# Nanobody variants against Ninein-like

Target, Ninein-like from Amniota (possibly a single domain): MDEAEQDQYEARLKELFDSFDGTGTGSLGREELADLCHVLHLEEVAPALQQTLLRGNLLGRVHFDQFKEALILILSRTLSNEEPFQEPALEDAGQ

Starting nanobody (VHH): QVQLQESGGGLVQPGGSLRLSCAASGYDLLILIDNWVRQAPGEGREWVSGIILIDGNTYYADSVKGRFTIARDNVKNTLYLLMDSLKSDDTAVYYCARSAVDIRRESSYHYWGQGTQVTVSS

Predicted structure:
């Protein structure tokens, strides 16, 4: 385990996640997850997160590591699958 | 509120190296990606590289892969871009920018630095 101070972003995100945990079980239900996504302005990806994490399980609960991994997956697809802002700066003909 | 300040730009010969830094003050959980974006004279903005803040994984535009390295010091809240094997078409103003999910949308970039000029010329 590396220094917790080196990963302060994750720790702050976990603290926020835990603040929505009304049951104290370390997990969020469907409504609590939706509230967290709203606060984080993740509304454009919230349906994908909910489908990935809950997938029809009305009684499903989501732990922080599951939420984190799903969010990372969505971000990595954005950065890997389509090159954003790509201008044809290298579209040289005849060089 | 986050403020970003780049440094490290300058004039360098082709094949040379530079290290850019971007010191940040402040914190915002809405920010998911730490990015470098560049703009050459008369051209649109080109995304160069990014780090996903949650896991530290790094990504690069094809035009810079193998030559540029993005890194972040979480303790100092500072983003770096190590540029090697510089070419004349790397000449641009380089910005650090912090963004939400969709780096293809301008509205996802919530904070921008002032920019630092990199000029590659013999």
């Amino acid at each position: 385990m590396d220094e917790a101070e080196q990963d302060q972003y994750e720790a702050r995100l976990k603290e926020l996640f835990d603040s929505f945990d009304g049951t104290g079980t370390g997990s969020l239900g469907r409504e609590e997850l939706a509230d967290l996504c709203h606060v984080l302005h993740l509304e454009e990806v919230a349906p994908a997160l909910q489908q990935t994490l809950l997938r029809g399980n009305l009684l499903g609960r989501v732990h922080f590591d599951q939420f984190k991994e799903a969010l990372i997956l969505i971000l990595s697809r954005t950065l890997s699958n389509e090159e954003p802002f790509q201008e044809p700066a290298l579209e040289d003909a005849g060089q | 509120q986050v403020q970003l300040q780049e440094s490290g730009g300058g004039l360098v010969q082709p094949g040379g190296s530079l290290r850019l830094s971007c010191a940040a003050s402040g914190y915002d959980l809405l920010i998911l990606i730490d990015n470098w974006v560049r703009q050459a004279p008369g051209e649109g903005r080109e995304w160069v590289s990014g780090i996903i803040l949650i896991d530290g994984n790094t990504y690069y535009a094809d035009s810079v892969k193998g030559r540029f390295t993005i890194a972040r010091d979480n303790v100092k809240n500072t983003l770096y871009l190590l540029m090697d094997s510089l070419k004349s078409d790397d000449t641009a103003v380089y910005y650090c920018a912090r963004s939400a999910v969709d780096i293809r949308r301008e509205s996802s970039y919530h904070y921008w630095g002032q920019g630092t000029q990199v000029t590659v010329s013999s």

In the starting model, the binder's CDR1 and CDR2 loops covered a largely hydrophobic helical surface that included target Tyr9, Leu16, Leu40, Ile72, Leu75 and Leu79. CDR3 reached target Glu44 and the loop carrying Pro84 and Phe85. Residues are numbered sequentially along each chain, not by an antibody scheme.

All structures and binding effects were computed, and none was tested experimentally. Each candidate was made from, and compared with, the best design at that point, called the parent sequence.

## CDR2 and the target's Pro84 loop

With isoleucine 54 changed to tyrosine, the binder's affinity was estimated to be far lower than the parent sequence's. Ile54 had nestled among target Tyr9, Lys68, Leu71 and Ile72, and the candidate could not be placed reliably. The larger, polar-tipped ring probably did not fit between these helices.

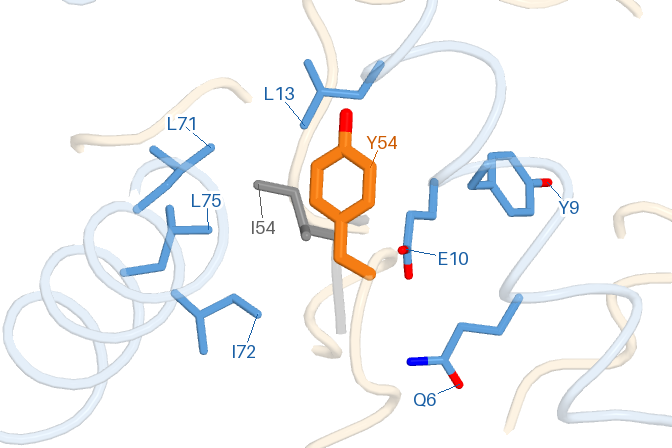
Isoleucine 54 (gray) to tyrosine (orange), with target residues including Tyr9, Leu71 and Ile72 in blue. Only one of the repeated predictions is pictured each time, with dashes for its possible hydrogen bonds; only those that persist from model to model count as bonds in the text.

The binder bearing aspartate 55 to tyrosine was predicted to hold the target less well than the parent sequence. Asp55 had rested against target Ile72. An aromatic ring might seem a better partner for isoleucine, but no dependable complex emerged to show what it did.

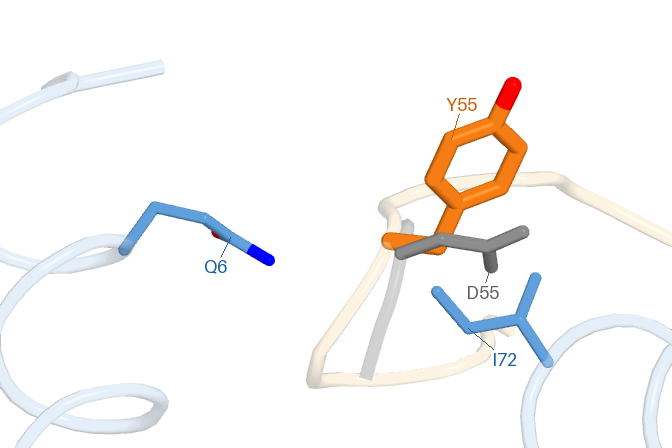
Aspartate 55 to tyrosine, beside target Gln6 and Ile72.

When arginine 104 was changed to leucine in CDR3, predicted binding stayed about the same. Arginine had lain against target Pro84, and leucine touched both Pro84 and Glu83. The positive charge seemed dispensable here, but the edit was not kept.

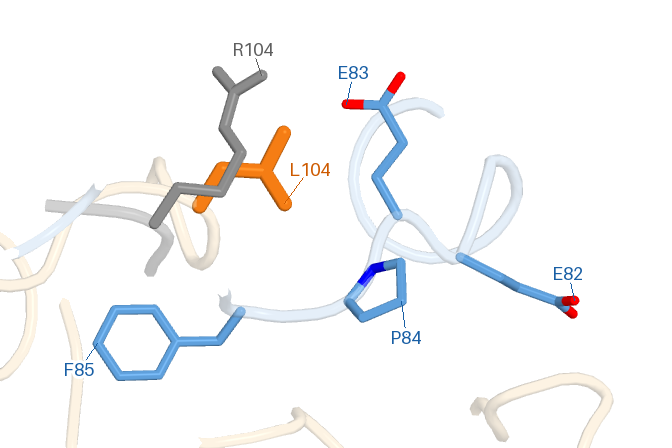
Arginine 104 to leucine, with the target loop from Glu82 to Phe85.

## CDR1 and CDR2 on the helical face

With leucine 30 changed to glycine, the modelled binder ended up binding about as well as before. Packing against target Leu40 and His41 shrank to a graze of Leu40. Meanwhile binder Leu32 reached target Leu71, and framework Arg45 gained a salt bridge and backbone hydrogen bond with target Glu87, perhaps offsetting the loss. Leu30 stayed.

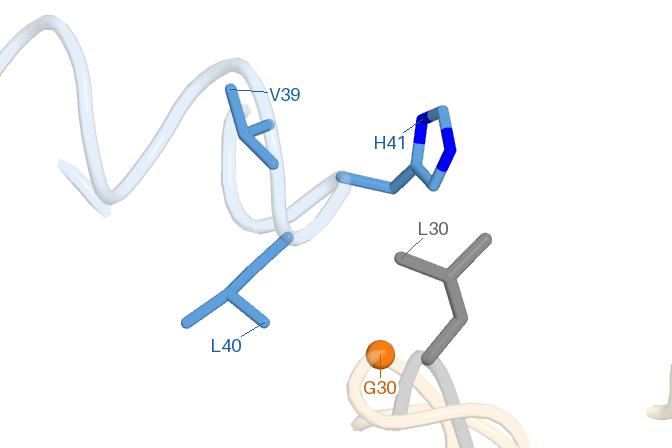
Leucine 30 to glycine, near target Val39, Leu40 and His41.

The candidate combining leucine 32 to isoleucine with tyrosine 59 to phenylalanine had a far lower estimated affinity than the parent sequence. Leu32 had contacted target Leu75, and Tyr59 target Ser76 and Leu79. Moving a branch point and removing a hydroxyl look conservative, yet the binder's placement became uncertain. Neither edit could be blamed alone.

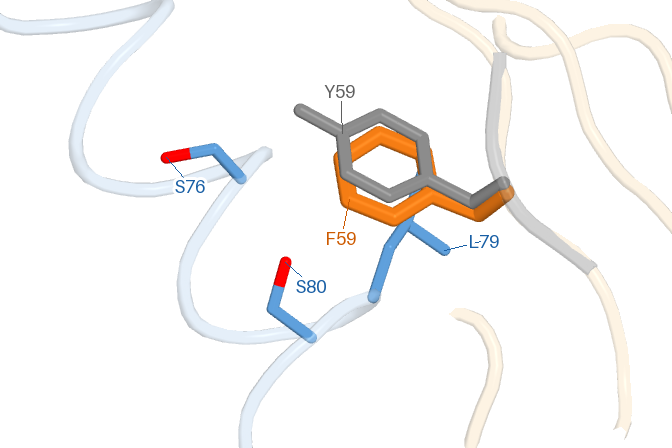
Tyrosine 59 to phenylalanine, laid onto the earlier design's pose beside target Ser76, Leu79 and Ser80.

A binder carrying leucine 30 to valine was expected to stick about as well as the parent sequence. The shorter hydrophobic side chain still reached target Leu40 and His41. As with glycine, size seemed to matter little in this pose, and the edit was set aside.

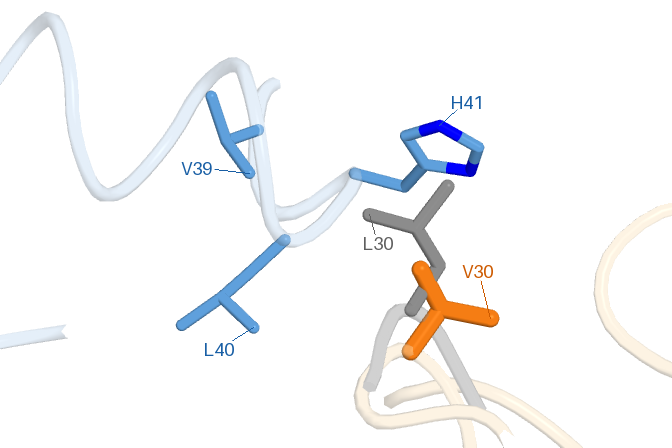
Leucine 30 to valine, with target Val39, Leu40 and His41.

Introducing leucine 53 to methionine left computed binding about the same. Both side chains lay against target Tyr9, as suits two hydrophobic residues of similar size. The parent sequence was unchanged.

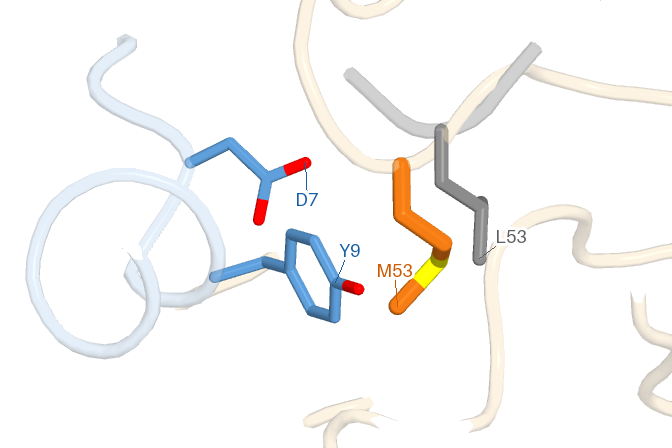
Leucine 53 to methionine, near target Asp7 and Tyr9.

As for tyrosine 27 to serine, the binder was predicted to bind better, and this candidate became the parent sequence. Tyr27 had leaned on target Arg12, whereas serine made no lasting contact. Losing a contact does not itself explain a gain, though the ring may have constrained how CDR1 settled around that arginine.

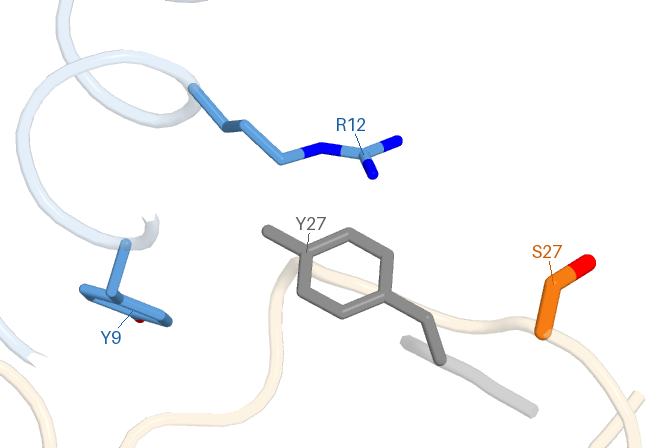
Tyrosine 27 to serine, with target Tyr9 and Arg12.

## CDR3 near target Glu44, and the Leu75 patch

With aspartate 102 to glycine and isoleucine 103 to glycine together, estimated affinity was higher than the parent sequence's, and both edits were carried forward. Asp102 had sat near the like charge of target Glu44, while Gly102 made a backbone hydrogen bond to target Thr78. Position 103 gave up packing on target Leu79 and only brushed Phe85. Relief of repulsion and a freer backbone plausibly outweighed that loss, although the edits were not separated.

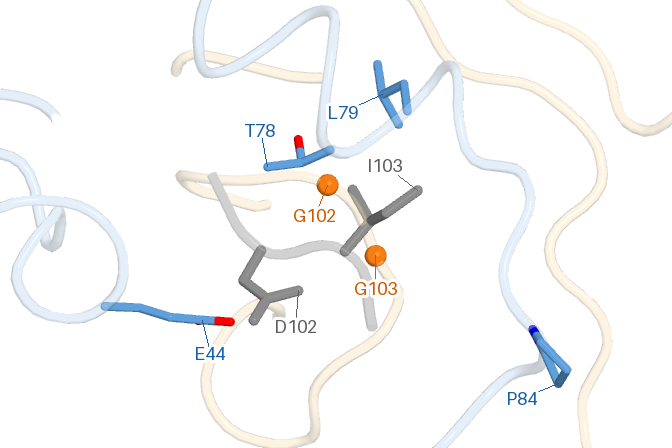
Aspartate 102 and isoleucine 103 to glycines, among target Glu44, Thr78, Leu79 and Pro84.

The binder bearing leucine 32 to valine was predicted to stick worse than the parent sequence. Leu32 by now spanned target Leu42 and Leu75, and valine, apparently too short, kept only Leu75. Framework Arg45 also lost its contact with target Phe85, while binder Asp62 moved away from the like charge of target Glu82.

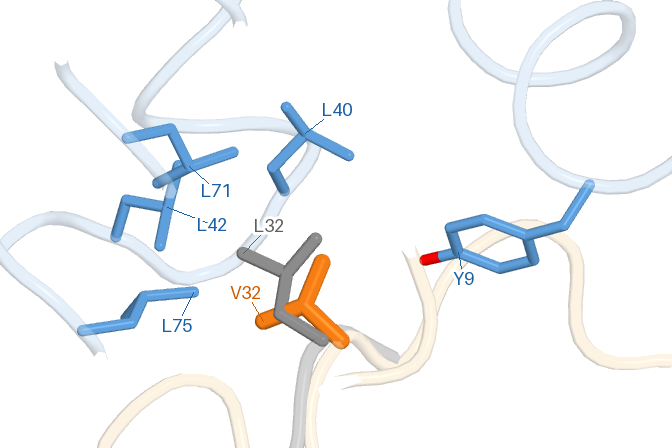
Leucine 32 to valine, with target Leu40, Leu42, Leu71 and Leu75.

When aspartate 28 to asparagine and glycine 103 to serine were introduced, modelled binding weakened greatly. Asp28 had no regular target partner, and Gly103 had only skimmed target Phe85, so direct contacts did not explain the drop. The candidate gave no trustworthy pose. A change in loop shape from either edit was one possibility.

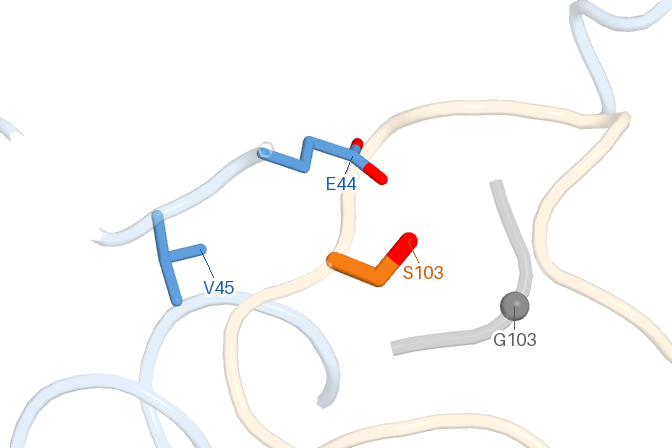
Glycine 103 to serine, laid onto the earlier design's pose near target Glu44 and Val45.

## Around target Tyr9 and Arg12

With leucine 53 to methionine made in the current parent sequence, the binder ended up with better predicted binding, and the edit was kept. Either residue packed against target Tyr9, so the contacts offered no clear reason. The same edit had been neutral before positions 27, 102 and 103 changed, suggesting that its value depended on the other loops.

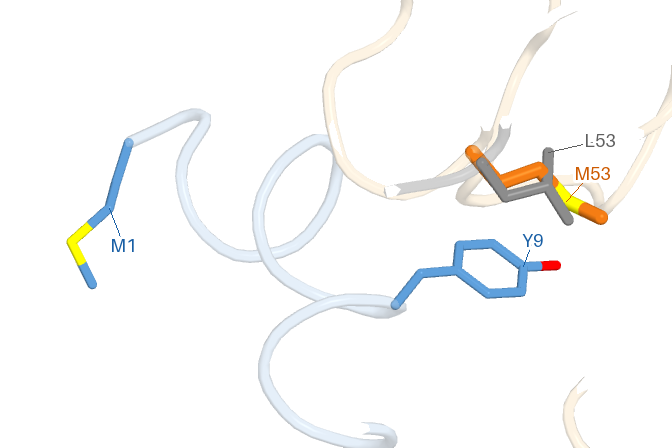
Leucine 53 to methionine, beside target Met1 and Tyr9.

The candidate with serine 27 to tyrosine and methionine 53 to leucine had a far lower estimated affinity than the parent sequence. Leu53 still met target Tyr9, while Tyr27 packed against target Tyr9 and Arg12 and hydrogen-bonded to the latter. Binder Leu29, Leu30 and Ile31 gained contacts with target Arg12, His41 and Tyr9, respectively. However, binder Asp28 lost a salt bridge to target Arg12, and binder Leu30 left target Arg12 and Leu13. The pair of edits seemed to shift CDR1 into a poorer arrangement despite the new contacts.

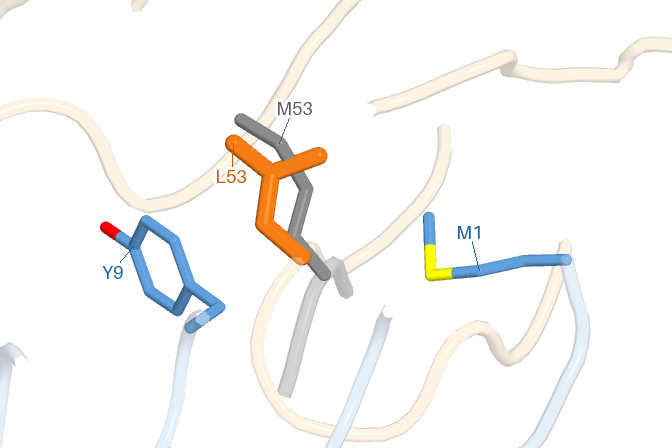
Methionine 53 to leucine, with target Met1 and Tyr9.

The binder carrying isoleucine 31 to proline was computed to hold on about as well as the parent sequence, and was not kept. Ile31 had grazed target His41, whereas the Pro31 backbone hydrogen-bonded to target Tyr9. Binder Leu32, Ile54 and Asn74 gained contacts with target Leu42, Tyr9 and Met1, respectively. Losing the binder's Asp28 salt bridge and its Leu30 contact with target Leu40 may have cancelled those gains.

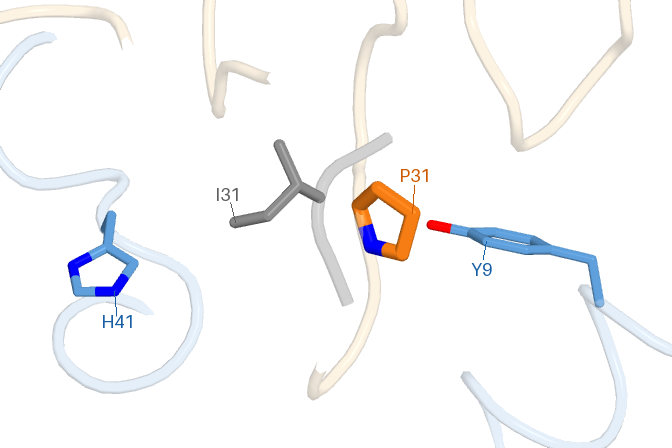
Isoleucine 31 to proline, near target Tyr9 and His41.

When serine 27 to tyrosine, isoleucine 31 to proline and methionine 53 to tryptophan were introduced together, predicted binding improved, and all three entered the parent sequence. Pro31 and Trp53 both packed against target Tyr9, with Pro31 also making its backbone hydrogen bond. Tyr27 this time stayed off the target, which may be why it was tolerated.

Binder Leu29 gained a backbone hydrogen bond to target Arg12 and packing on Leu16, and binder Leu32 reached target Leu42. The binder's Asp28 salt bridge and its Val75 contact with target Glu5 were lost. Proline and tryptophan rings both pack well against tyrosine, a plausible source of the gain, but no single edit could be credited.

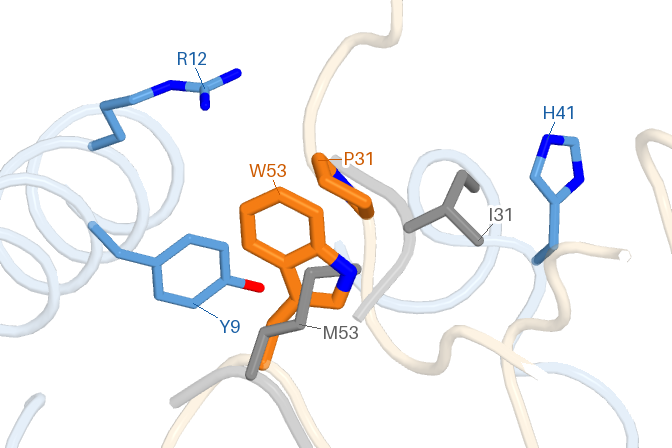
Methionine 53 to tryptophan and isoleucine 31 to proline, with target Tyr9, Arg12 and His41.

## Target His41, Leu79 and the neighbouring acidic residues

As for alanine 100 to serine with arginine 104 to methionine, modelled binding ended up about as before, and neither was kept. Ser100 preserved the packing on target His41 and added a hydrogen bond to its backbone. Met104 retained target Glu83 and Pro84 but lost Phe85 and a backbone hydrogen bond with Gln86. These changes may have balanced out.

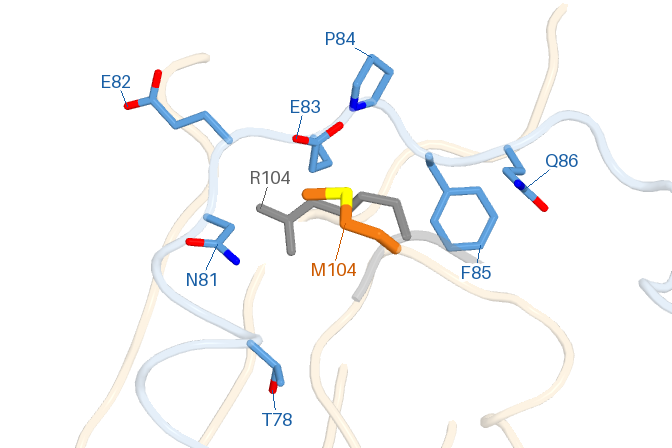
Arginine 104 to methionine, along target Glu83, Pro84, Phe85 and Gln86.

With isoleucine 52 to tyrosine and histidine 110 to serine, affinity was estimated to be far below the parent sequence's. Ile52 had sat against target Leu75, Ser76 and Leu79, and His110 against target His41. The candidate found no convincing position. Crowding by tyrosine, loss of the histidine contact, or both could have been responsible.

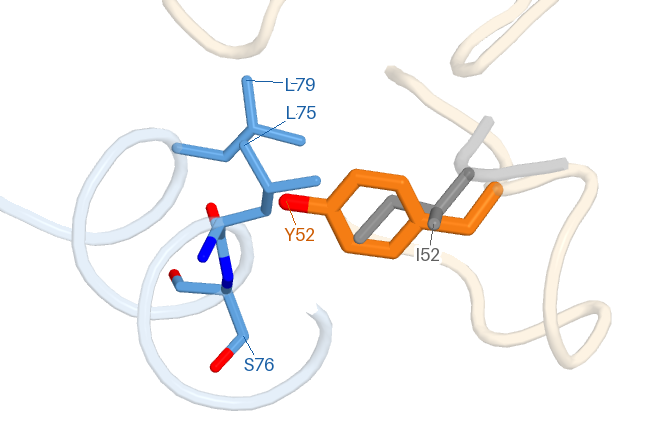
Isoleucine 52 to tyrosine, facing target Leu75, Ser76 and Leu79.

The binder bearing arginine 105 to tyrosine was expected to stick about as well as the parent sequence. A salt bridge with target Glu44 gave way to a glancing contact, suggesting that the charge pair contributed little overall, as is common where water competes. Arg105 remained.

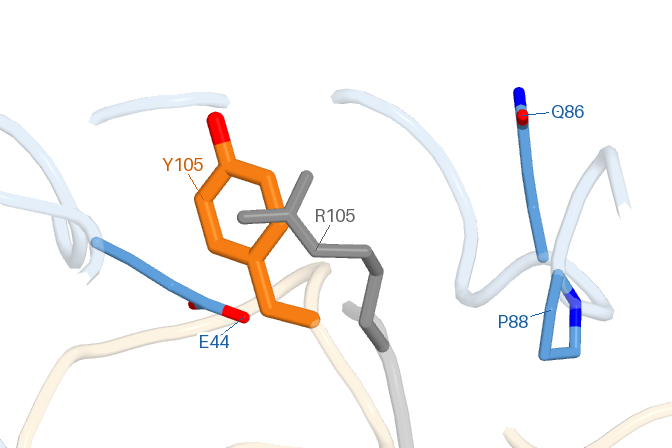
Arginine 105 to tyrosine, near target Glu44, Gln86 and Pro88.

Introducing proline 31 to histidine and arginine 104 to tryptophan greatly weakened predicted binding. His31 lost the hydrogen bond and packing with target Tyr9 and merely brushed target His41, while Trp104 let go of the target loop from Glu83 to Gln86. Binder Leu29 traded its hydrogen bond to target Arg12 for packing and lost target Leu16, and binder Leu30 left target Tyr9. New packing of binder Arg105 on target Glu44 apparently could not compensate. With both CDR1 and CDR3 disturbed, each edit's share was unclear.

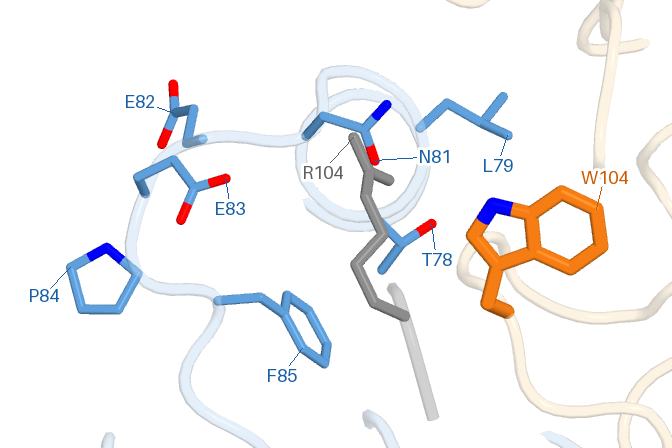
Arginine 104 to tryptophan, with target Thr78, Leu79 and Asn81 through Phe85.

## The whole interface

The best design was the candidate that brought in Tyr27, Pro31 and Trp53 together. Its modelled interface was confident, and it was predicted to bind far better than the start. With position 27 back at tyrosine, its net edits were isoleucine 31 to proline, leucine 53 to tryptophan, aspartate 102 to glycine and isoleucine 103 to glycine.

Final sequence: QVQLQESGGGLVQPGGSLRLSCAASGYDLLPLIDNWVRQAPGEGREWVSGIIWIDGNTYYADSVKGRFTIARDNVKNTLYLLMDSLKSDDTAVYYCARSAVGGRRESSYHYWGQGTQVTVSS

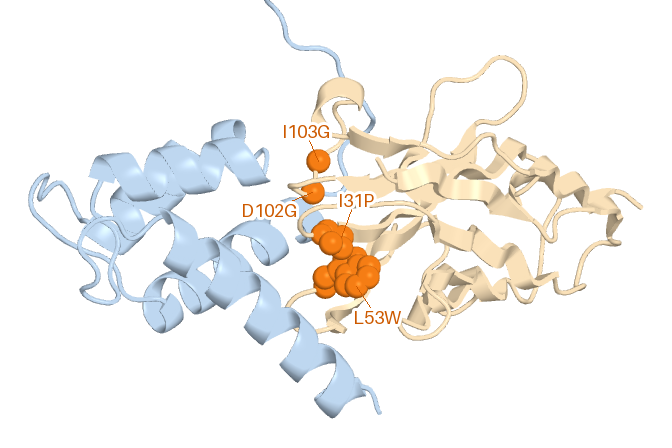
The final complex, with the target pale blue, the binder pale orange and side chains that differ from the start as orange spheres.

The predictions favored a binder that surrounds target Tyr9 with hydrophobic side chains, here Leu30, Pro31, Trp53 and Ile54, while the CDR1 backbone hydrogen-bonds to target Tyr9 and Arg12. Along the target helix from Leu71 to Leu79, they favored keeping the binder's aliphatic Ile33, Ile52 and Ile54, alongside Tyr59. Binder position 32 did best with leucine, long enough to reach target Leu42. In CDR3, they favored glycines at 102 and 103 and a residue at 104 that stays against target Pro84, while positive charge at 104 or 105 appeared optional.

They argued against tyrosine at binder position 54 or 55, valine at 32, and probably an acid near target Glu44 or a ring at 27 resting on target Arg12. Binder Asn28, His31, Ile32, Tyr52, Phe59, Ser103, Trp104 and Ser110 appeared only in paired edits that fared poorly, so each warrants caution, though none was shown to weaken predicted binding alone.